The target is UPF0235 protein DDW17_04230, a bacterial protein, and the sequence used here may be just one domain of it.

Target sequence: MVKIALKVITNAKKREIKMEGSSLKIKLISSPGEGKANQELVNFLSSMFGVKKSEIKIIRGEKERKKLLSLPLDEEVFRRIIEKIQRLQ

The binder is a nanobody of 126 residues, with binding loops CDR1, CDR2 and CDR3.

Starting design: DVQLVESGGGLVQAGGSLRVSCAASGRILPGSVMGWFRQAPGKEREFVAAIRLLLGTTYYADSVKGRFTISRDSAKNTVYLQMNSLKPEDTAVYYCAAAEIGDSSDIIRPESYKYWGQGTQVTVSS

Modelled complex:
């Protein structure tokens, strides 16, 4: 399990993921509010990291744009995937 | 949205080889899975192979392991299925499919896929 700090930006034109310092910046298409952005966030991370949606947990900040999440990955696997995403920029 | 176009099907003798391709157009996301299903007359669509576009992870049905290879040309948004040592039972319409799929157990399920091509016929004669 790796815990990641992230910042969610809603109402974006496309989904996007960036590493900024020690945290992730995630752009989502959904408007803010009532779980739609959180559902899109979990779906997006699930497909990007190849992990089950049910194993992604919002630990802190469920209603905030700054969140702490848990992913079912080793820290080294997480880092390799992020580096690959950054190279595709 | 995404459009998928298969090509490369045809008639081939048993023991032969064939490569089918699937070109994707539109906005295909890096977290997508692209794969191949096949359907013989009177049978349900069955999983053949898939590849995670971002991670490069591949998946194969047991019936094709060691004979078929899925690959991706990242420059062209195209996936390929190289089919070697073909058998008459490989005869089917081969469909390309795509979706954002996280759980690997969902990759083998046709209902997990959002986009489908029209199919290309592969016929293996004995």
């Amino acid at each position: 399990m790796v815990k990641i700090a992230l910042k969610v930006i809603t109402n974006a034109k496309k989904r996007e993921i960036k590493m900024e310092g020690s945290s992730l910046k995630i752009k989502l298409i959904s408007s803010p509010g009532e779980g739609k952005a959180n559902q899109e966030l979990v779906n997006f991370l699930s497909s990007m990291f190849g992990v089950k949606k049910s194993e992604i947990k919002i630990i802190r900040g469920e209603k905030e744009r700054k969140k702490l999440l848990s992913l079912p990955l080793d820290e080294e696997v997480f880092r390799r995937i992020i580096e690959k995403i950054q190279r595709l920029q | 949205d995404v459009q998928l176009v298969e090509s490369g099907g045809g008639l081939v003798q048993a023991g032969g080889s064939l490569r089918v391709s699937c070109a994707a157009s539109g906005r295909i996301l890096p977290g997508s899975v692209m794969g191949w299903f096949r359907q013989a007359p009177g049978k349900e669509r069955e999983f053949v192979a898939a590849i995670r576009l971002l991670l490069g992870t591949t998946y194969y049905a047991d019936s094709v392991k060691g004979r078929f290879t899925i690959s991706r040309d990242s420059a062209k948004n195209t996936v390929y299925l190289q089919m070697n040592s073909l058998k008459p039972e490989d005869t089917a319409v081969y469909y390309c499919a795509a979706a954002e799929i996280g759980d690997s157990s969902d990759i083998i399920r046709p209902e997990s896929y959002k986009y489908w091509g029209q199919g290309t016929q592969v016929t293996v004669s004995s």

The site includes the target's helical residues S46 to F49, the following G50, V51, K52 and K53, a helical patch around I81, K84 and I85, and the loop residue R15. Numbering runs sequentially along each chain, with no antibody scheme, and every swap is in the binder. All structures and effects on binding described here come from computation, not experiment. Each mutant is compared with the working design, the best one so far.

## Positions 30 and 102

What happens with P to F at position 30, in CDR1, and G to V at position 102, in CDR3? The mutant scores far below the starting design. Beforehand, binder P30 rests against the target's M48, and G102 grazes its S46, S47, G50 and V51. Afterwards, no reliable pose emerges. Either larger side chain could crowd the interface.

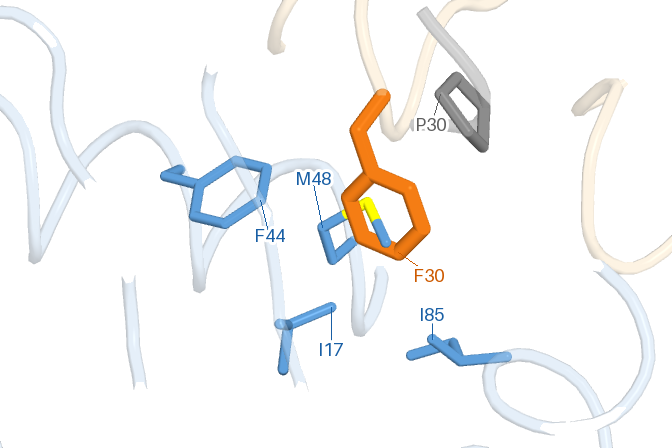
P to F at position 30, laid onto the earlier pose near M48 and I85, with the old side chain gray, the new one orange and target residues blue. Only one of the repeated predictions is pictured each time, with dashes for its possible hydrogen bonds; the description keeps to bonds found in a majority of the models.

## Position 103

How does D to L at position 103, in CDR3, fare? It is predicted to diminish binding sharply. Binder D103 lies against the target's K52, whereas the leucine mutant cannot be placed with confidence. A negative side chain plausibly suits that lysine better than a greasy one.

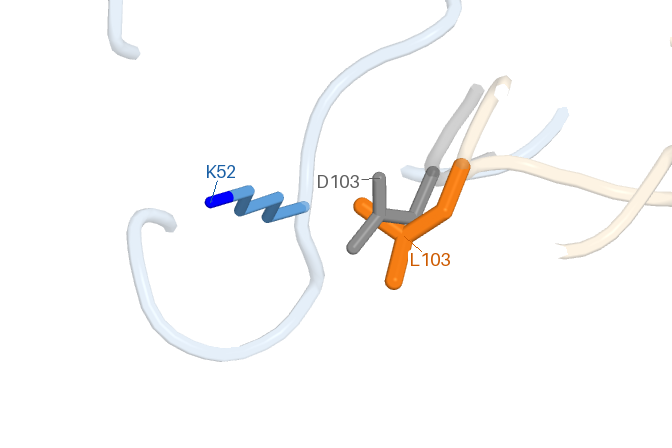
D to L at position 103, beside target K52.

## Position 102

What about G to K at position 102 alone? This mutant falls far below the working design, with no dependable pose. Glycine has no side chain and bends readily, which may be what lets CDR3 lie so close to the target's S46 and V51.

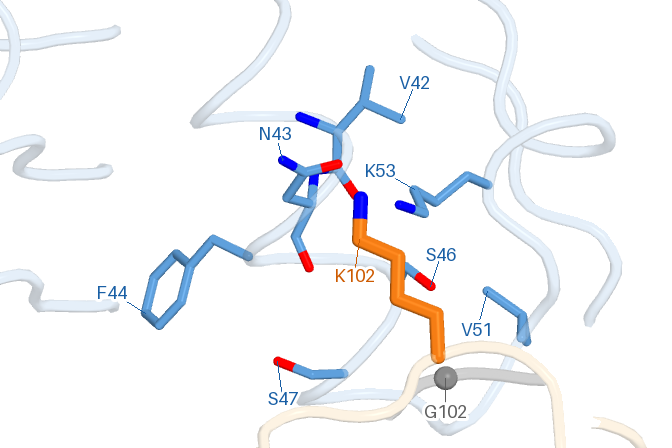
G to K at position 102, laid onto the earlier pose near target S46, S47, V51 and K53.

## Position 52

Where does R to K at position 52, in CDR2, lead? Predicted binding drops steeply. Binder R52 leans on the target's G50, and with lysine the pose becomes uncertain. Both residues are positive, so shape or hydrogen-bonding geometry probably matters more than charge here.

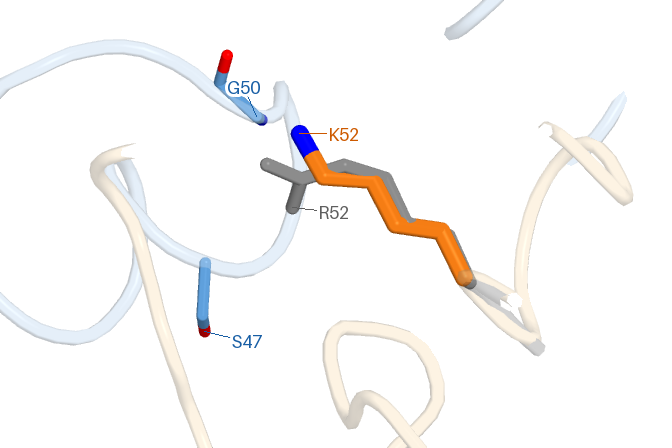
R to K at position 52, laid onto the earlier pose near target S47 and G50.

## Positions 102 and 103

What comes of G to E at position 102 with D to Y at position 103? The pair scores far below the working design. No convincing pose replaces the old contacts around the target's V51 and K52. Both positions have already proved sensitive alone, so either swap could be responsible.

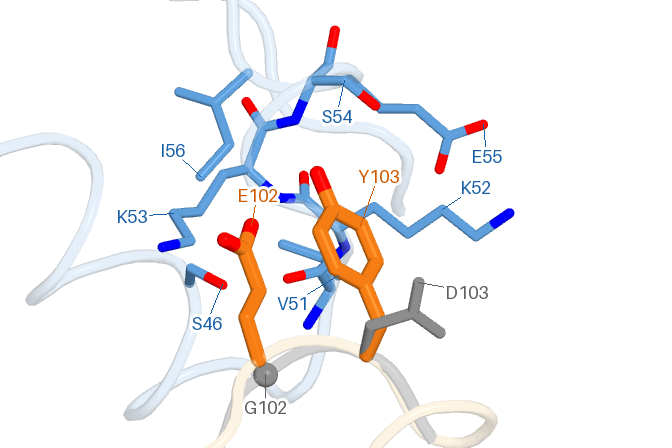
G to E at position 102 and D to Y at position 103, laid onto the earlier pose near target S46, V51, K52 and K53.

## Positions 30 and 55

How about P to A at position 30 with L to F at position 55, in CDR2? Together they are predicted to diminish binding greatly. Binder P30 and L55 normally meet the target's hydrophobic M48 and I81, but this mutant has no trustworthy placement. Alanine may loosen the loop, or phenylalanine may fit poorly.

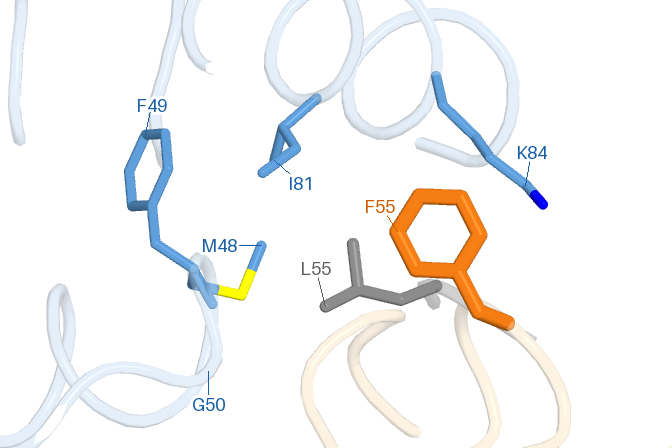
L to F at position 55, near target M48, F49, I81 and K84.

## Positions 29 and 54

What follows from L to F at position 29, in CDR1, and L to Y at position 54, in CDR2? The mutant scores about level with the working design, which stays as it is.

The pose shifts. Binder L29 only brushes the target's R15, whereas F29 nestles against M48, I85 and L88. Binder L54 covers M48, K84 and I85, whereas Y54 covers I81 and K84. Binder P30 moves from M48 to I81 and K84, and R27 gains a hydrogen bond to the target's L88 backbone. However, L55 leaves I81, and E100 loses its salt bridge with target R15. Gains and losses seem to cancel.

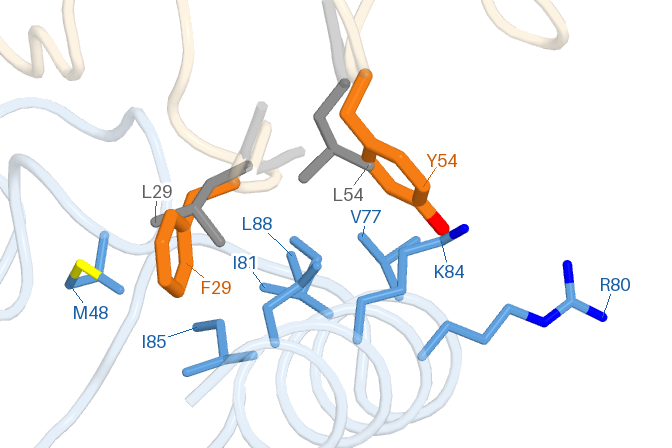
L to Y at position 54 and L to F at position 29, with the old binder laid onto the new pose near target M48, I81, K84, I85 and L88.

## Positions 31 and 102

What do G to T at position 31, in CDR1, and G to N at position 102 do? They leave the mutant far below the working design. Binder G31 skims the target's S47 and M48, and with both glycines replaced the prediction cannot settle on a pose. The swap at 102 might alone explain this.

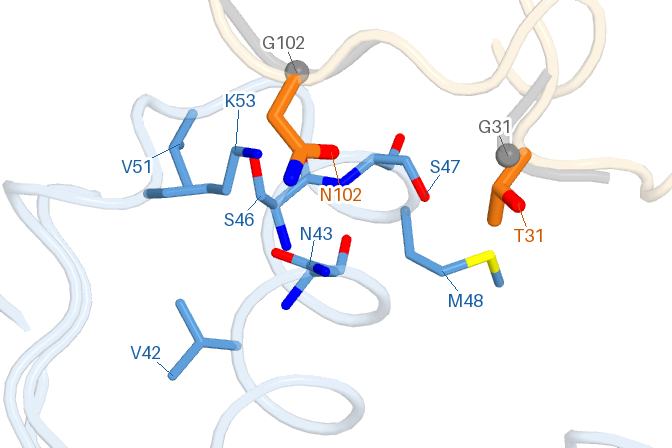
G to N at position 102 and G to T at position 31, laid onto the earlier pose near target S46, S47, M48 and V51.

## Positions 31 and 103

And G to Q at position 31 with D to E at position 103? This pair is predicted to diminish binding, and its pose is unreliable. Glutamate keeps the negative charge that suits the target's K52, so its extra length may be the trouble, or glutamine may crowd target S47 and M48.

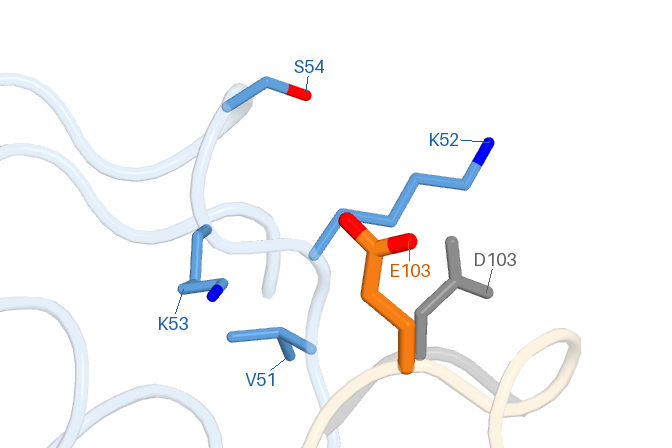
D to E at position 103, near target V51, K52 and K53.

## Position 52 again

What does R to H at position 52 do? It is predicted to boost binding, and this mutant becomes the working design. Where arginine rests on the target's G50, histidine makes a hydrogen bond to the backbone of target S47. Its compact ring may hold a polar group in place better than flexible arginine or lysine can.

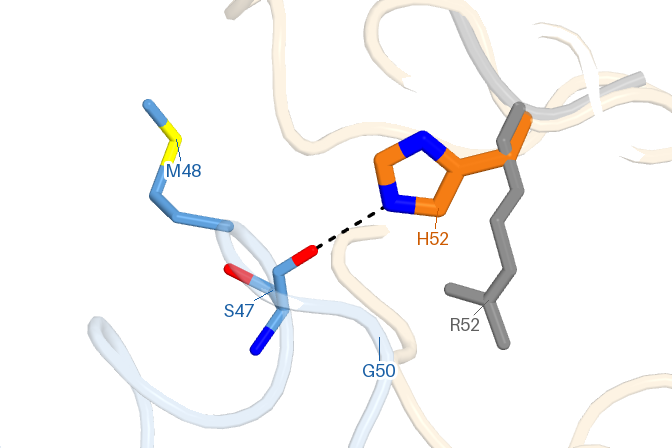
R to H at position 52, near target S47, M48 and G50.

## Positions 106 and 111

How do D to E at position 106 and E to S at position 111, both in CDR3, turn out? The mutant scores above the working design, and both swaps carry forward.

Binder D106 has no lasting target contact, but the longer E106 reaches the target's K53 to form a salt bridge. Neither residue at 111 steadily touches the target. Meanwhile, the binder's G31 backbone gains a hydrogen bond to target S47, and G102 loses a backbone hydrogen bond with target V51. The salt bridge is the likeliest benefit, though neither swap is tested alone.

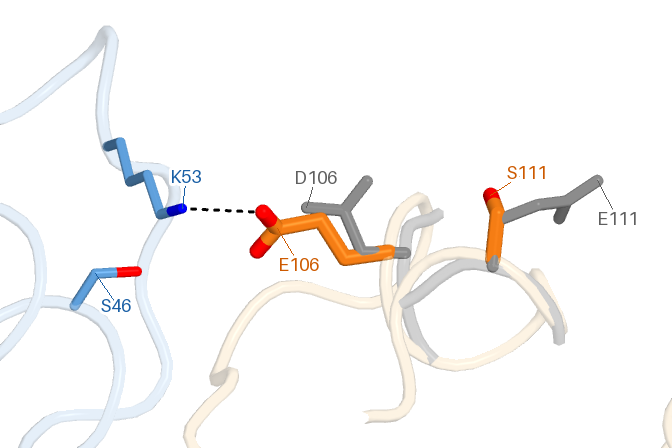
D to E at position 106 and E to S at position 111, with target S46 and K53.

## Positions 31 and 55

What results from G to N at position 31 with L to F at position 55? Binding is predicted to diminish severely. In the working design, binder G31 hydrogen-bonds through its backbone to the target's S47, and L55 sits against target I81. The mutant has no credible pose, perhaps because one or both replacements are too bulky.

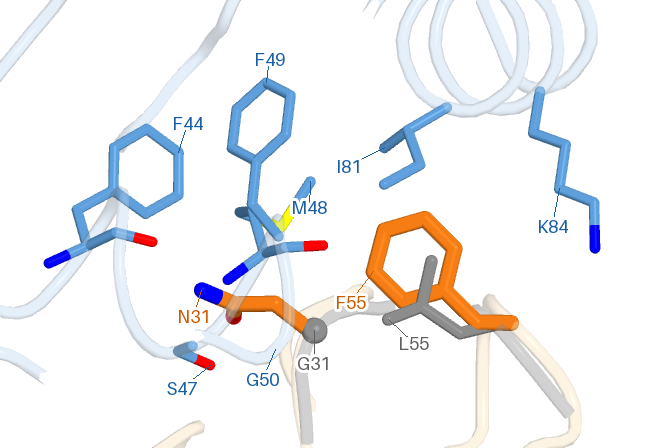
L to F at position 55 and G to N at position 31, laid onto the earlier pose near target S47, M48 and I81.

## Positions 101 and 103

What happens with I to F at position 101, in CDR3, and D to Q at position 103? The result scores far below the working design, without a confident placement. Binder I101 only just reaches the target's S47, where a ring may not fit, and glutamine removes the negative charge beside target K52. Their effects cannot be separated.

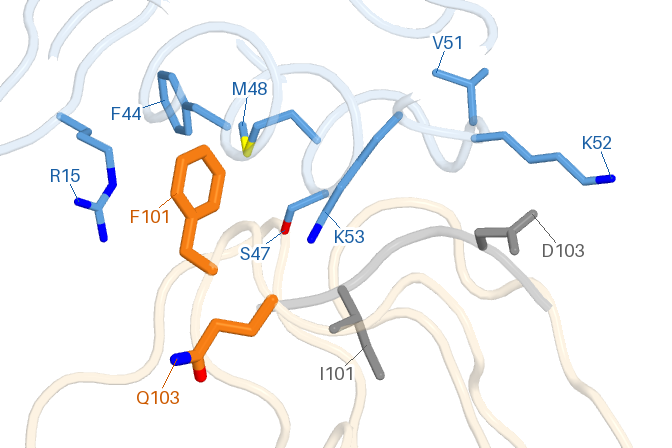
I to F at position 101 and D to Q at position 103, laid onto the earlier pose near target R15, S47, M48 and K52.

## Positions 52 and 106

What about H to R at position 52 with E to D at position 106? These reversions are predicted to diminish binding heavily. They remove the side chains that bond to the target's S47 backbone and K53, which supports the value of that pair. The contacts do not explain why the pose also becomes uncertain, since this mutant differs from the start only at 111.

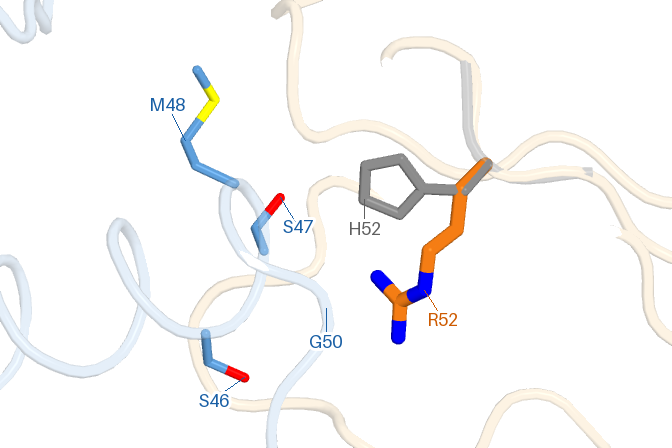
H to R at position 52, laid onto the earlier pose near target S46, S47, M48 and G50.

## Positions 27 and 54

How does R to K at position 27, in CDR1, fare with L to T at position 54? The mutant scores below the working design.

Binder R27 grazes the target's K14, while K27 has no steady partner. T54 touches target K84 and L88 and hydrogen-bonds to K84 through its backbone, but gives up leucine's contacts with M48 and I85. Binder P30 trades L88 for M48, and G31 loses its bond to S47. A small polar side chain probably covers this greasy patch less well.

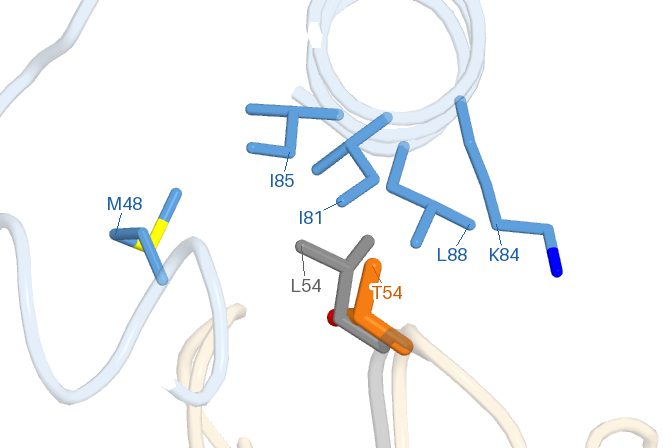
L to T at position 54, near target M48, K84, I85 and L88.

## Positions 29 and 57

What comes of L to S at position 29 with T to R at position 57, in CDR2? The pair is predicted to boost binding and joins the working design. Binder S29 gives up only leucine's faint touch on the target's R15. T57 has no stable contact, whereas the long R57 hydrogen-bonds to the backbone of target G50. That bond plausibly explains the gain, although serine may contribute.

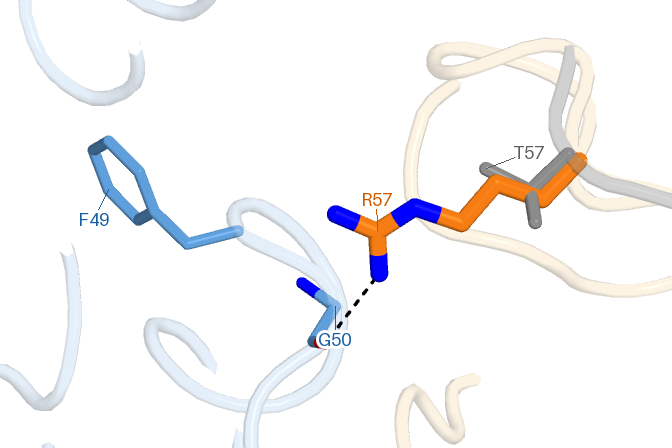
T to R at position 57, near target F49 and G50.

## Position 30

Where does P to W at position 30 lead? It scores below the working design. Binder P30 sits against the target's M48 and L88, whereas tryptophan touches L88 and Q89 and leaves M48. Binder L54 gains a backbone hydrogen bond to target K84, which apparently cannot make up for losing proline's fit or stiffness.

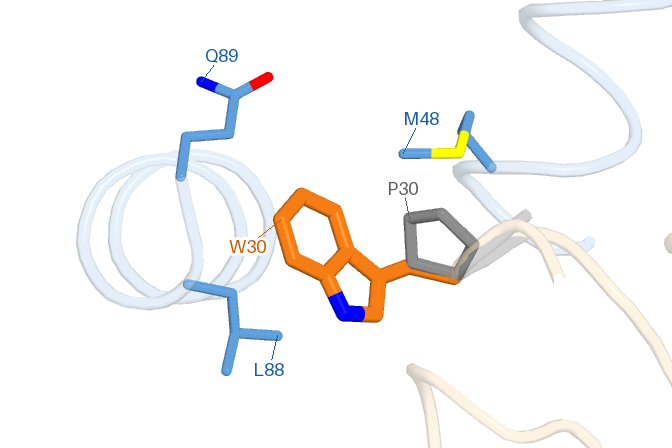
P to W at position 30, near target M48, L88 and Q89.

## Positions 31 and 52

What do G to L at position 31 and H to I at position 52 do? They are predicted to diminish binding markedly, and the binder adopts a different pose. Binder G31 lightly touches the target's S47 and M48, but L31 lies on K84 and I85. I52 rests on target L88, and its side chain cannot make histidine's bond to S47. The new hydrophobic contacts seem a poor substitute for the old arrangement.

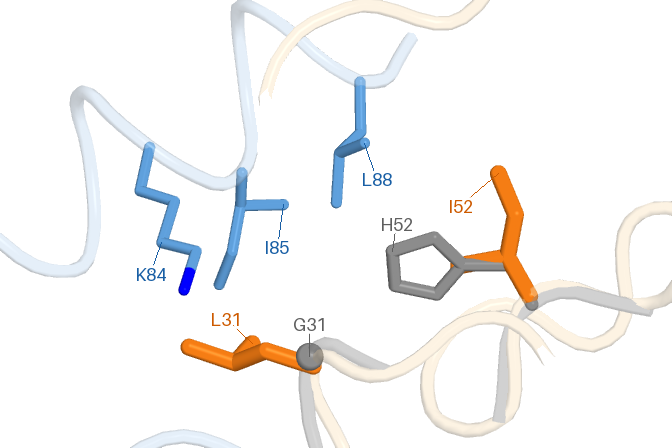
G to L at position 31 and H to I at position 52, with the old binder laid onto the new pose near target K84, I85 and L88.

## What the target wants

The best design carries L to S at position 29, R to H at position 52, T to R at position 57, D to E at position 106 and E to S at position 111. It scores far above the start, with a confidently predicted interface.

Final design: DVQLVESGGGLVQAGGSLRVSCAASGRISPGSVMGWFRQAPGKEREFVAAIHLLLGRTYYADSVKGRFTISRDSAKNTVYLQMNSLKPEDTAVYYCAAAEIGDSSEIIRPSSYKYWGQGTQVTVSS

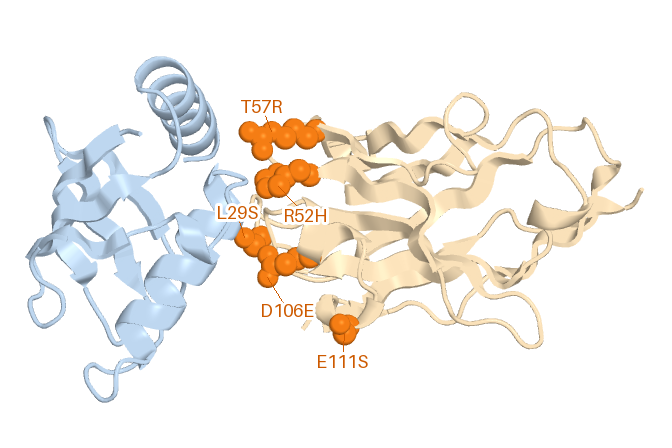
The whole final complex, with the target pale blue, the binder pale orange and side chains that differ from the start as orange spheres.

The predictions favor moderately sized hydrophobic side chains on the target's greasy patch: binder P30 on M48 and L88, L54 on M48, K84 and I85, and L55 on I81. They favor polar side chains that reach the target's backbone, with binder H52 bonding to S47 and R57 to G50. The target's positive residues suit an acidic CDR3, with binder E100 bridging to R15, D103 against K52 and the long E106 bridging to K53. Binder R27 remains near the like-charged target K14, a possible weak spot.

The predictions argue against replacing binder G102 or D103, putting lysine at 52 or putting tryptophan at 30. Keeping G31 and L55 also looks prudent, although they are only ever changed alongside other swaps. Overall, they favor preserving the close-fitting glycines and hydrophobic contacts while adding polar side chains that reach partners around them.